# Fitting a helical minibinder to ribosomal protein uL5

How do you grip a surface that offers bare peptide backbone in one place, oily side chains in another, and charges around the rim? That is the problem at this site on the large ribosomal subunit protein uL5 of Xylella fastidiosa.

Here is the target: MTRLENMYKKEVVPALIKRFGYSNPMAVPRLVKITLNMGVGEAATNKKVLENALADMAKISGQKPIVTKSRISVASFKIRNGWPIGCKTTLRRSKMYEFLDRLINISLPCVRDFRGIPPRSFDGRGNFNMGVKEQVVFPEIDFDAVDAIRGMDIAITTTANSDAEAKALLDAFNFPFRN

And here is our starting binder: ESLLEKFQKKFQKFGLSLEAVEFAIEFVDSISPPSNPDAQEVRSELREIAEIFKNNPDLSNEERAEYIGAAAILVKELIEKLEAQ

In silico complex, binder last:
Amino acid sequence: MTRLENMYKKEVVPALIKRFGYSNPMAVPRLVKITLNMGVGEAATNKKVLENALADMAKISGQKPIVTKSRISVASFKIRNGWPIGCKTTLRRSKMYEFLDRLINISLPCVRDFRGIPPRSFDGRGNFNMGVKEQVVFPEIDFDAVDAIRGMDIAITTTANSDAEAKALLDAFNFPFRN
Amino acid sequence: ESLLEKFQKKFQKFGLSLEAVEFAIEFVDSISPPSNPDAQEVRSELREIAEIFKNNPDLSNEERAEYIGAAAILVKELIEKLEAQ
């Protein structure tokens, strides 16, 4: 059991029950998955850059990512859909908690001029979206060996029914929201 | 180093940005006469992409990657046409 999964069961669940008064333990919000997405504009024309992005994502996530493909055709540009545009992976269970722990305690503190994350990044249904501008904030990435700086989108999916509950869940994990 | 490799090396440095599209336009101008009809078509399409970035500053990274990929493909196809002549 990971540090944060243990923390959820022993500390976060009781704190959320106290704060929101859940009568049914199944109503307590939990993390479902974390989705990582990296956009690579030159992926269709430069196989090496796509391969390097896949390698970066594999190091950060600890699992093999999949290539994302374009969903649109640009008929005016005579370009067919289905070209590679980046990579993504979905973290669940222990890998999800391990990633969240590294994100909160290692990567986010290393972000330049970090002022906290604005709480407006919730989608209204208890899901949270954020981005990092540079993959080098992750400890798995060797700054001196990167071929290019790449941003990454991070989506945290929860069972919360409202943004207030989702924020409280992440707060209980010490997520660094802006005041 | 091939012309495509020269383009890709510099294009990569701009990331998923308007500046990448602007570099692509400058690159097209550097490799083809202004009167070349294939280059005119590619420049027109790249300018459309540039306008999308200018008019939509909140595009997602996935949307940006699609348009940047389109720009890269357009320049690659132009290079291949010019080298075949």

The binder's fourth helix lies across target Gly39 and Gly41 and reaches target Ile79, Trp83 and Ile85. Its third helix covers target Phe77, and its first sits beside target Thr45.

Each step edits the incumbent, our best binder so far. All structures and binding effects here are computational estimates, which experiments would have to confirm.

## Glutamine 12 to valine, glutamate 45 to asparagine, lysine 76 to glutamate

This step probably ranks worse, so we keep the start. There, Gln12 hydrogen-bonds to target Asp147, Glu45 touches target Phe77, and Lys76 rests on target Thr45. Valine cannot make that hydrogen bond, but the variant's placement is too uncertain to identify a cause.

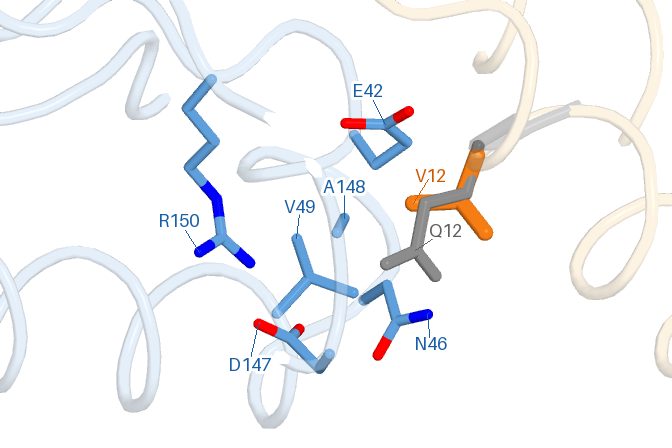
Glutamine 12 to valine, old side chain gray and new orange, with target residues including Val49 and Asp147 in blue. The close-ups each come from a single predicted structure, whose polar contacts are dashed; only those that persist from model to model count as bonds in the text.

## Phenylalanine 11 to tyrosine, isoleucine 68 to arginine, lysine 76 to asparagine

The calculation disfavors these edits. In the incumbent, Phe11 lies against target Glu42 and Ile68 against target Gly41. A long, charged arginine may fit poorly so near the backbone, though we have no reliable new structure to check.

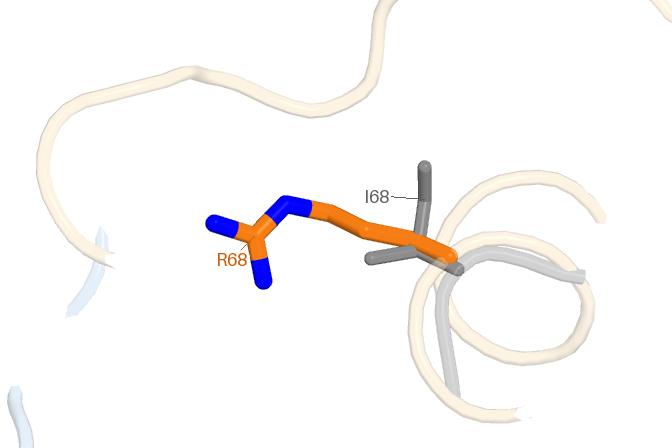
Isoleucine 68 to arginine, with the old binder overlaid on the new pose and no target residue near enough to draw.

## Glutamate 62 to isoleucine, glutamate 66 to lysine, alanine 72 to leucine

By the model, this variant is less likely to bind. Binder Glu66, on the fourth helix, hydrogen-bonds to target Ser70 and the backbone of target Arg71. Lysine's side chain cannot accept hydrogen bonds, a plausible cost, but the new contacts are unresolved.

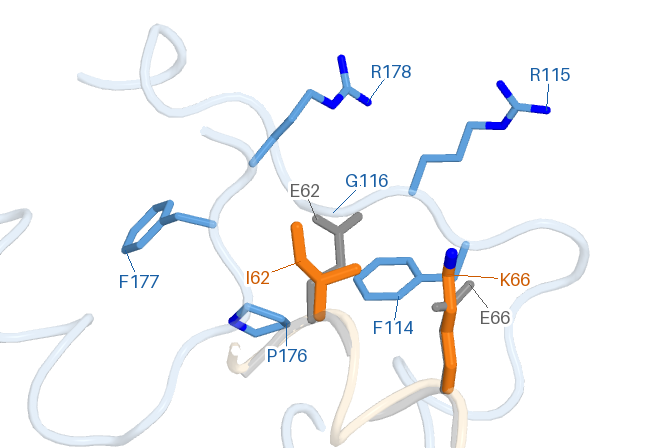
Glutamate 62 to isoleucine and glutamate 66 to lysine, old binder overlaid on the new pose, with target Phe114, Arg115 and Phe177.

## Asparagine 61 to arginine, glutamate 66 to valine, alanine 72 to asparagine

These edits are predicted to weaken binding. They remove Glu66 again, along with the Asn61 side chain beside target Asp153. Arginine could in principle pair with that aspartate, but no dependable arrangement emerges.

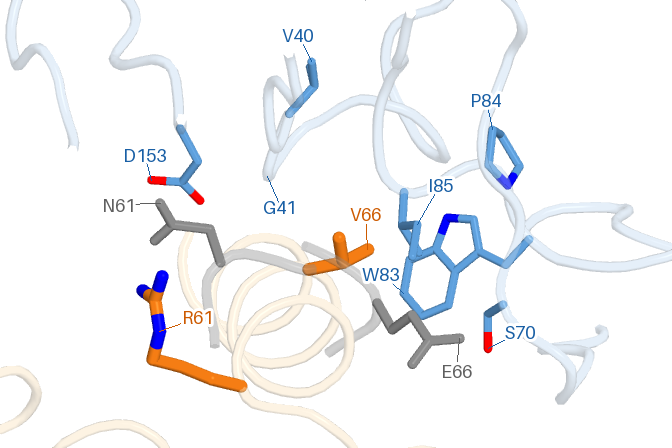
Glutamate 66 to valine and asparagine 61 to arginine, with target Ser70, Ile85 and Asp153.

## Glutamine 8 to threonine, isoleucine 73 to leucine, lysine 76 to leucine

The result ranks worse. The incumbent's Ile73 nestles among target Ala44, Ile79 and Trp83, while its Gln8 reaches the backbone of target Thr45. Leucine branches differently and threonine is shorter, so either fit might suffer, although the model cannot place this variant securely.

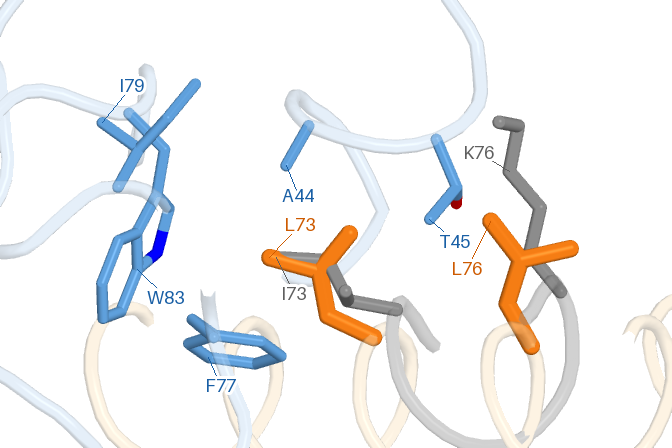
Isoleucine 73 to leucine and lysine 76 to leucine, with target Thr45, Ile79 and Trp83.

## Glutamate 45 to leucine, glutamate 48 to tyrosine, isoleucine 73 to leucine

This combination is predicted to destabilize the complex. Both original glutamates touch target Phe77, so greasier replacements look reasonable. Yet their contacts remain uncertain, and any benefit could be masked by the accompanying Leu73.

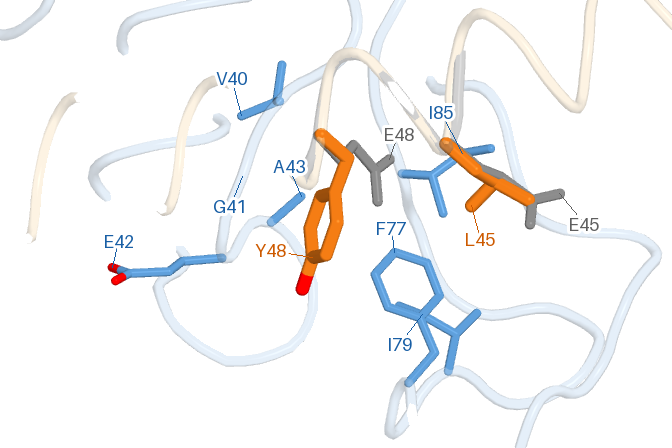
Glutamate 48 to tyrosine and glutamate 45 to leucine, old binder overlaid on the new pose, with target Glu42, Phe77 and Ile79.

## Glutamate 45 to alanine, asparagine 61 to glutamine, glutamate 62 to phenylalanine

The ranking is about unchanged, and the incumbent stays. Ala45 still touches target Phe77, suggesting that this contact needs no charge. Gln61 hydrogen-bonds to the backbone of target Gly39 instead of target Asp153, and Phe62 keeps target Ile85 while adding target Arg71.

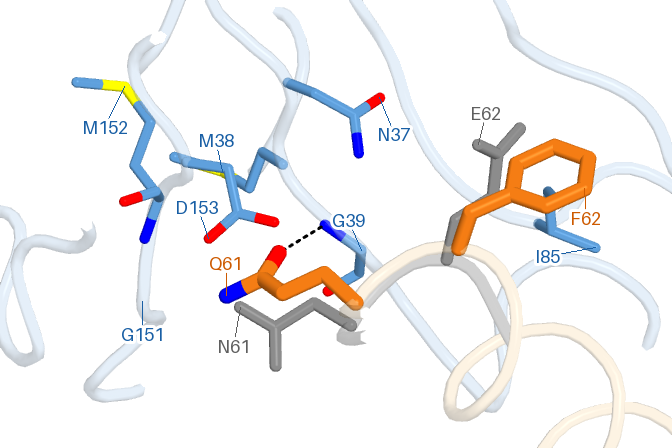
Asparagine 61 to glutamine and glutamate 62 to phenylalanine, with target Gly39, Ile85 and Asp153.

## Glutamate 41 to aspartate, glutamate 48 to isoleucine, isoleucine 68 to histidine

Here the model makes binding less likely. Binder Glu41 forms a salt bridge with target Lys78, which the shorter aspartate may struggle to reach. Histidine brings a polar ring where isoleucine covers target Gly41. Without a trustworthy structure, both explanations are guesses.

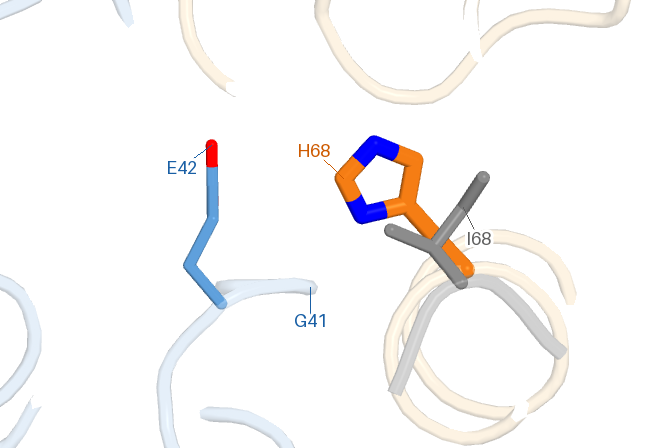
Isoleucine 68 to histidine, with target Gly41 and Glu42.

## Glutamine 12 to methionine, glutamate 41 to aspartate, alanine 72 to glutamine

This step ranks slightly worse. Methionine lacks the amide that links Gln12 to target Asp147, and glutamine adds bulk where Ala72 meets target Thr45. Where the new side chains settle is unclear.

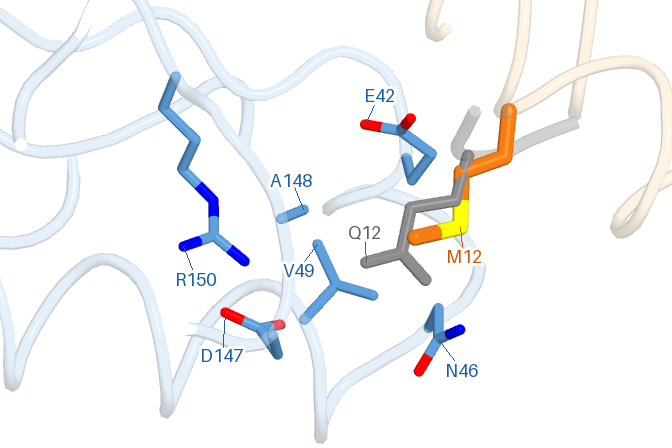
Glutamine 12 to methionine, with target Glu42, Val49 and Asp147.

## Glutamate 45 to valine, alanine 70 to tyrosine, isoleucine 73 to phenylalanine

The set is disfavored by the calculation. Binder Ala70 only grazes target Ile79 and Trp83, which binder Ile73 already covers. Adding aromatic rings may overfill that space, though the modelled complex is too doubtful to show it.

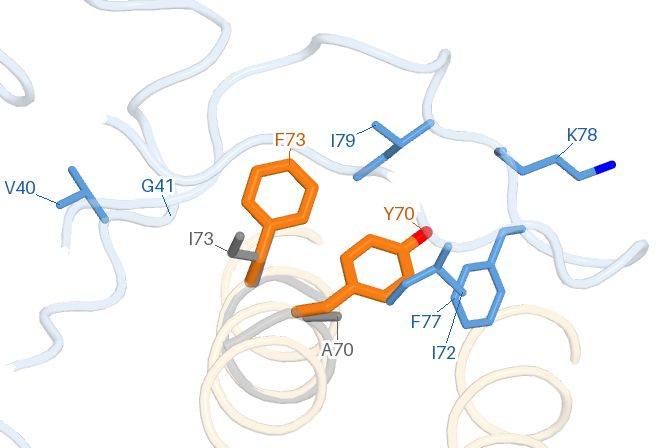
Isoleucine 73 to phenylalanine and alanine 70 to tyrosine, old binder overlaid on the new pose, with target Phe77 and Ile79.

## Glutamine 8 to asparagine, leucine 16 to asparagine, serine 17 to threonine

This variant ranks far better and becomes the incumbent. In the binder's loop, Leu16 simply leans on target Gly39, whereas Asn16 hydrogen-bonds to the backbone of target Gly39 and Gly41. Glycine leaves its peptide groups accessible, so a small amide is a natural partner.

Asn8 keeps the bond to the backbone of target Thr45 and also engages its side chain, while Thr17 makes no lasting contact. Elsewhere, binder Asn61 shifts from target Asp153 to Gly39, and binder Glu62 from target Ile85 to Asn37. This polar network plausibly explains the gain, but we cannot credit any single edit.

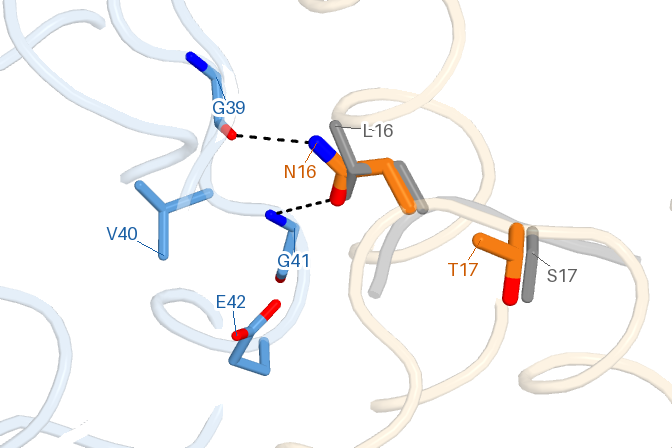
Leucine 16 to asparagine and serine 17 to threonine, with target Gly39 through Glu42.

## Serine 35 to glycine, valine 42 to alanine, glutamate 62 to methionine

These edits are predicted to strengthen binding, and all carry forward. Position 62 trades a hydrogen bond with target Asn37 for packing across target Asn37, Gly39 and Ile85. Flexible methionine may suit this partly nonpolar patch. Binder positions 35 and 42 have no consistent target contact, but could contribute indirectly.

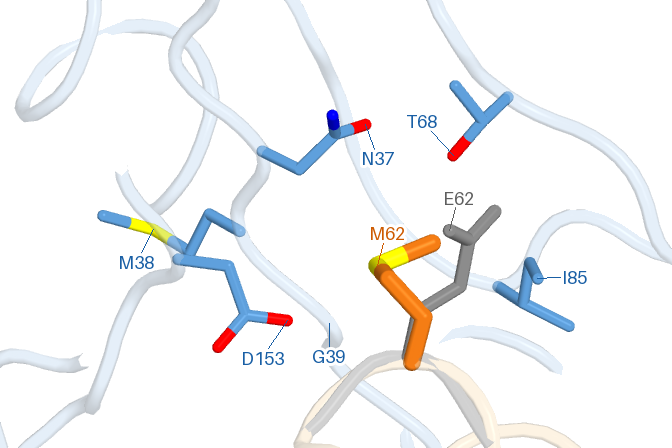
Glutamate 62 to methionine, with target Asn37, Gly39 and Ile85.

## Glutamate 41 to asparagine, asparagine 61 to valine, glycine 69 to asparagine

The calculation disfavors this step. Val61 lies along target Gly151 through Asp153 but loses the hydrogen bond to target Gly39. Asn69 adds bonds to the target's backbone where glycine hardly makes contact, yet binder Ala72 leaves target Thr45. Perhaps the added bulk displaces the helix.

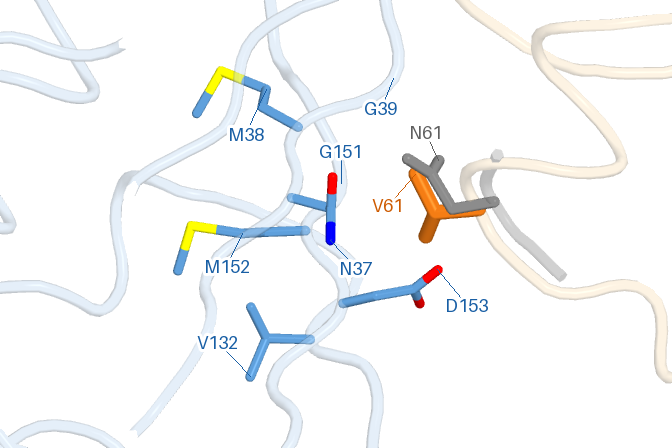
Asparagine 61 to valine, with target Gly39, Gly151, Met152 and Asp153.

## Asparagine 8 to tryptophan, glutamate 45 to tyrosine, glycine 69 to leucine

By the model, this variant is far less likely to bind. Trp8 loses the hydrogen bond to the side chain of target Thr45. Leu69 reaches target Trp83 and Ile85, but binder Ala72 and Ile73 lose target Thr45 and Ala44, respectively. Again, filling position 69 may pry its neighbors away. Binder Lys81 also approaches the like charge of target Lys78.

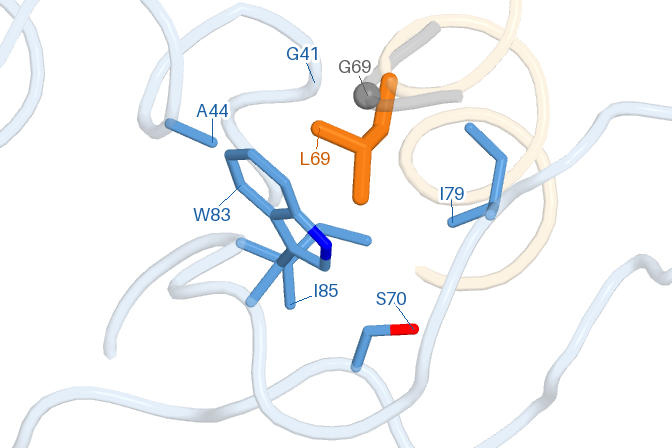
Glycine 69 to leucine, with target Gly41, Trp83 and Ile85.

## Asparagine 36 to aspartate, asparagine 61 to phenylalanine, methionine 62 to glutamine

Together these are predicted to weaken binding. Phe61 spreads onto target Val132 and its neighbors but, like valine, gives up the bond to target Gly39. Gln62 loses methionine's contacts with target Gly39 and Ile85, and binder Glu45 and Ile49 leave target Phe77. The ring's wider coverage apparently does not compensate.

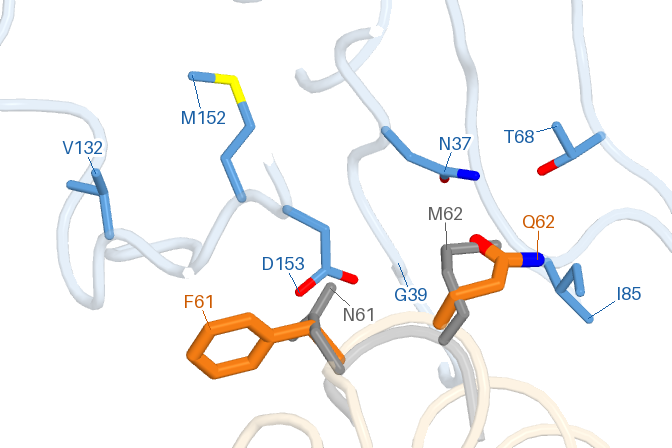
Asparagine 61 to phenylalanine and methionine 62 to glutamine, with target Gly39, Ile85, Val132 and Asp153.

## Glutamine 12 to valine, serine 44 to alanine, glutamate 45 to asparagine

This variant ranks about level with the incumbent, which we keep. Val12 loses a hydrogen bond to target Asn46, retains target Val49 and adds target Glu42, possibly an even trade. Asn45 touches target Phe77 as glutamate does, and position 44 stays off the interface.

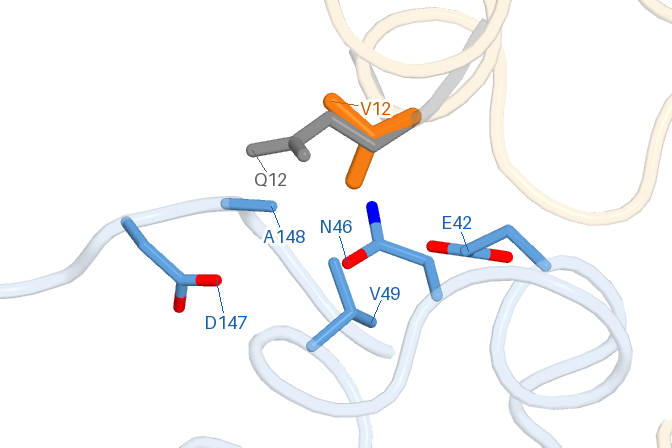
Glutamine 12 to valine, with target Glu42, Asn46 and Val49.

## Glutamate 41 to lysine, glutamate 45 to asparagine, lysine 76 to glutamate

These edits are predicted to stabilize the complex, and we adopt them. Glu76 still rests on target Thr45 and gains a salt bridge with target Arg80. Asn45 keeps target Phe77, while binder Ala70 and Ile73 gain target Trp83 and Arg80, respectively. Those gains may outweigh placing Lys41 near target Lys78.

Notice that Glu76 and Asn45 also appear in our first step, which probably ranks worse. Their value seems to depend on the rest of the binder.

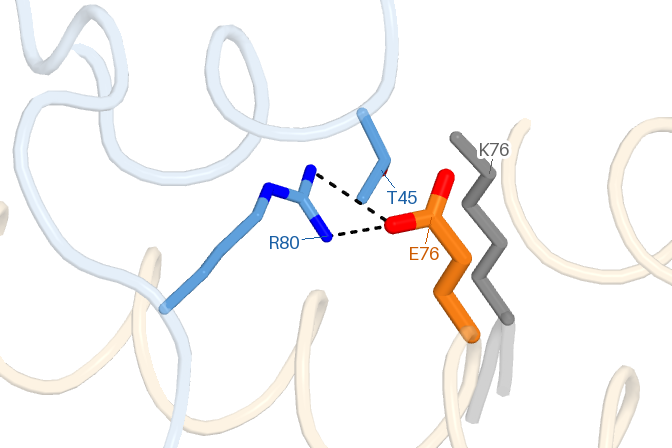
Lysine 76 to glutamate, with target Thr45 and Arg80.

## What this target asks of a binder

That incumbent is our best design, ranking far better than the start, with a confidently modelled interface: ESLLEKFNKKFQKFGNTLEAVEFAIEFVDSISPPGNPDAQKARSNLREIAEIFKNNPDLSNMERAEYIGAAAILVEELIEKLEAQ

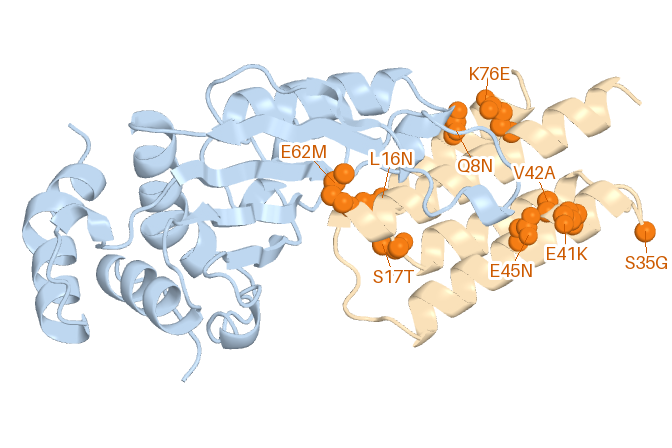
The final complex, target pale blue and binder pale orange, with side chains changed from the start as orange spheres.

The predictions favor small amides at binder positions 8, 16 and 61, hydrogen-bonding to target Thr45 and the exposed backbone of target Gly39 and Gly41. They favor nonpolar packing alongside, with Met62 on target Ile85, Ile68 over target Gly41, and Ile73 against target Ile79 and Trp83. At the rim, they favor Glu66 by the backbone of target Arg71 and, in this setting, Glu76 opposite target Arg80. Binder positions 45, 48 and 49 cover target Phe77, with some freedom at 45.

They disfavor designs that enlarge binder Gly69, Ala70 or Ala72, replace Glu66, Ile68 or Ile73, or make position 61 hydrophobic, although each of those edits comes bundled with others. The predicted preference is for a fourth helix that stays slim where it lies closest, with polar partners for the target's bare backbone.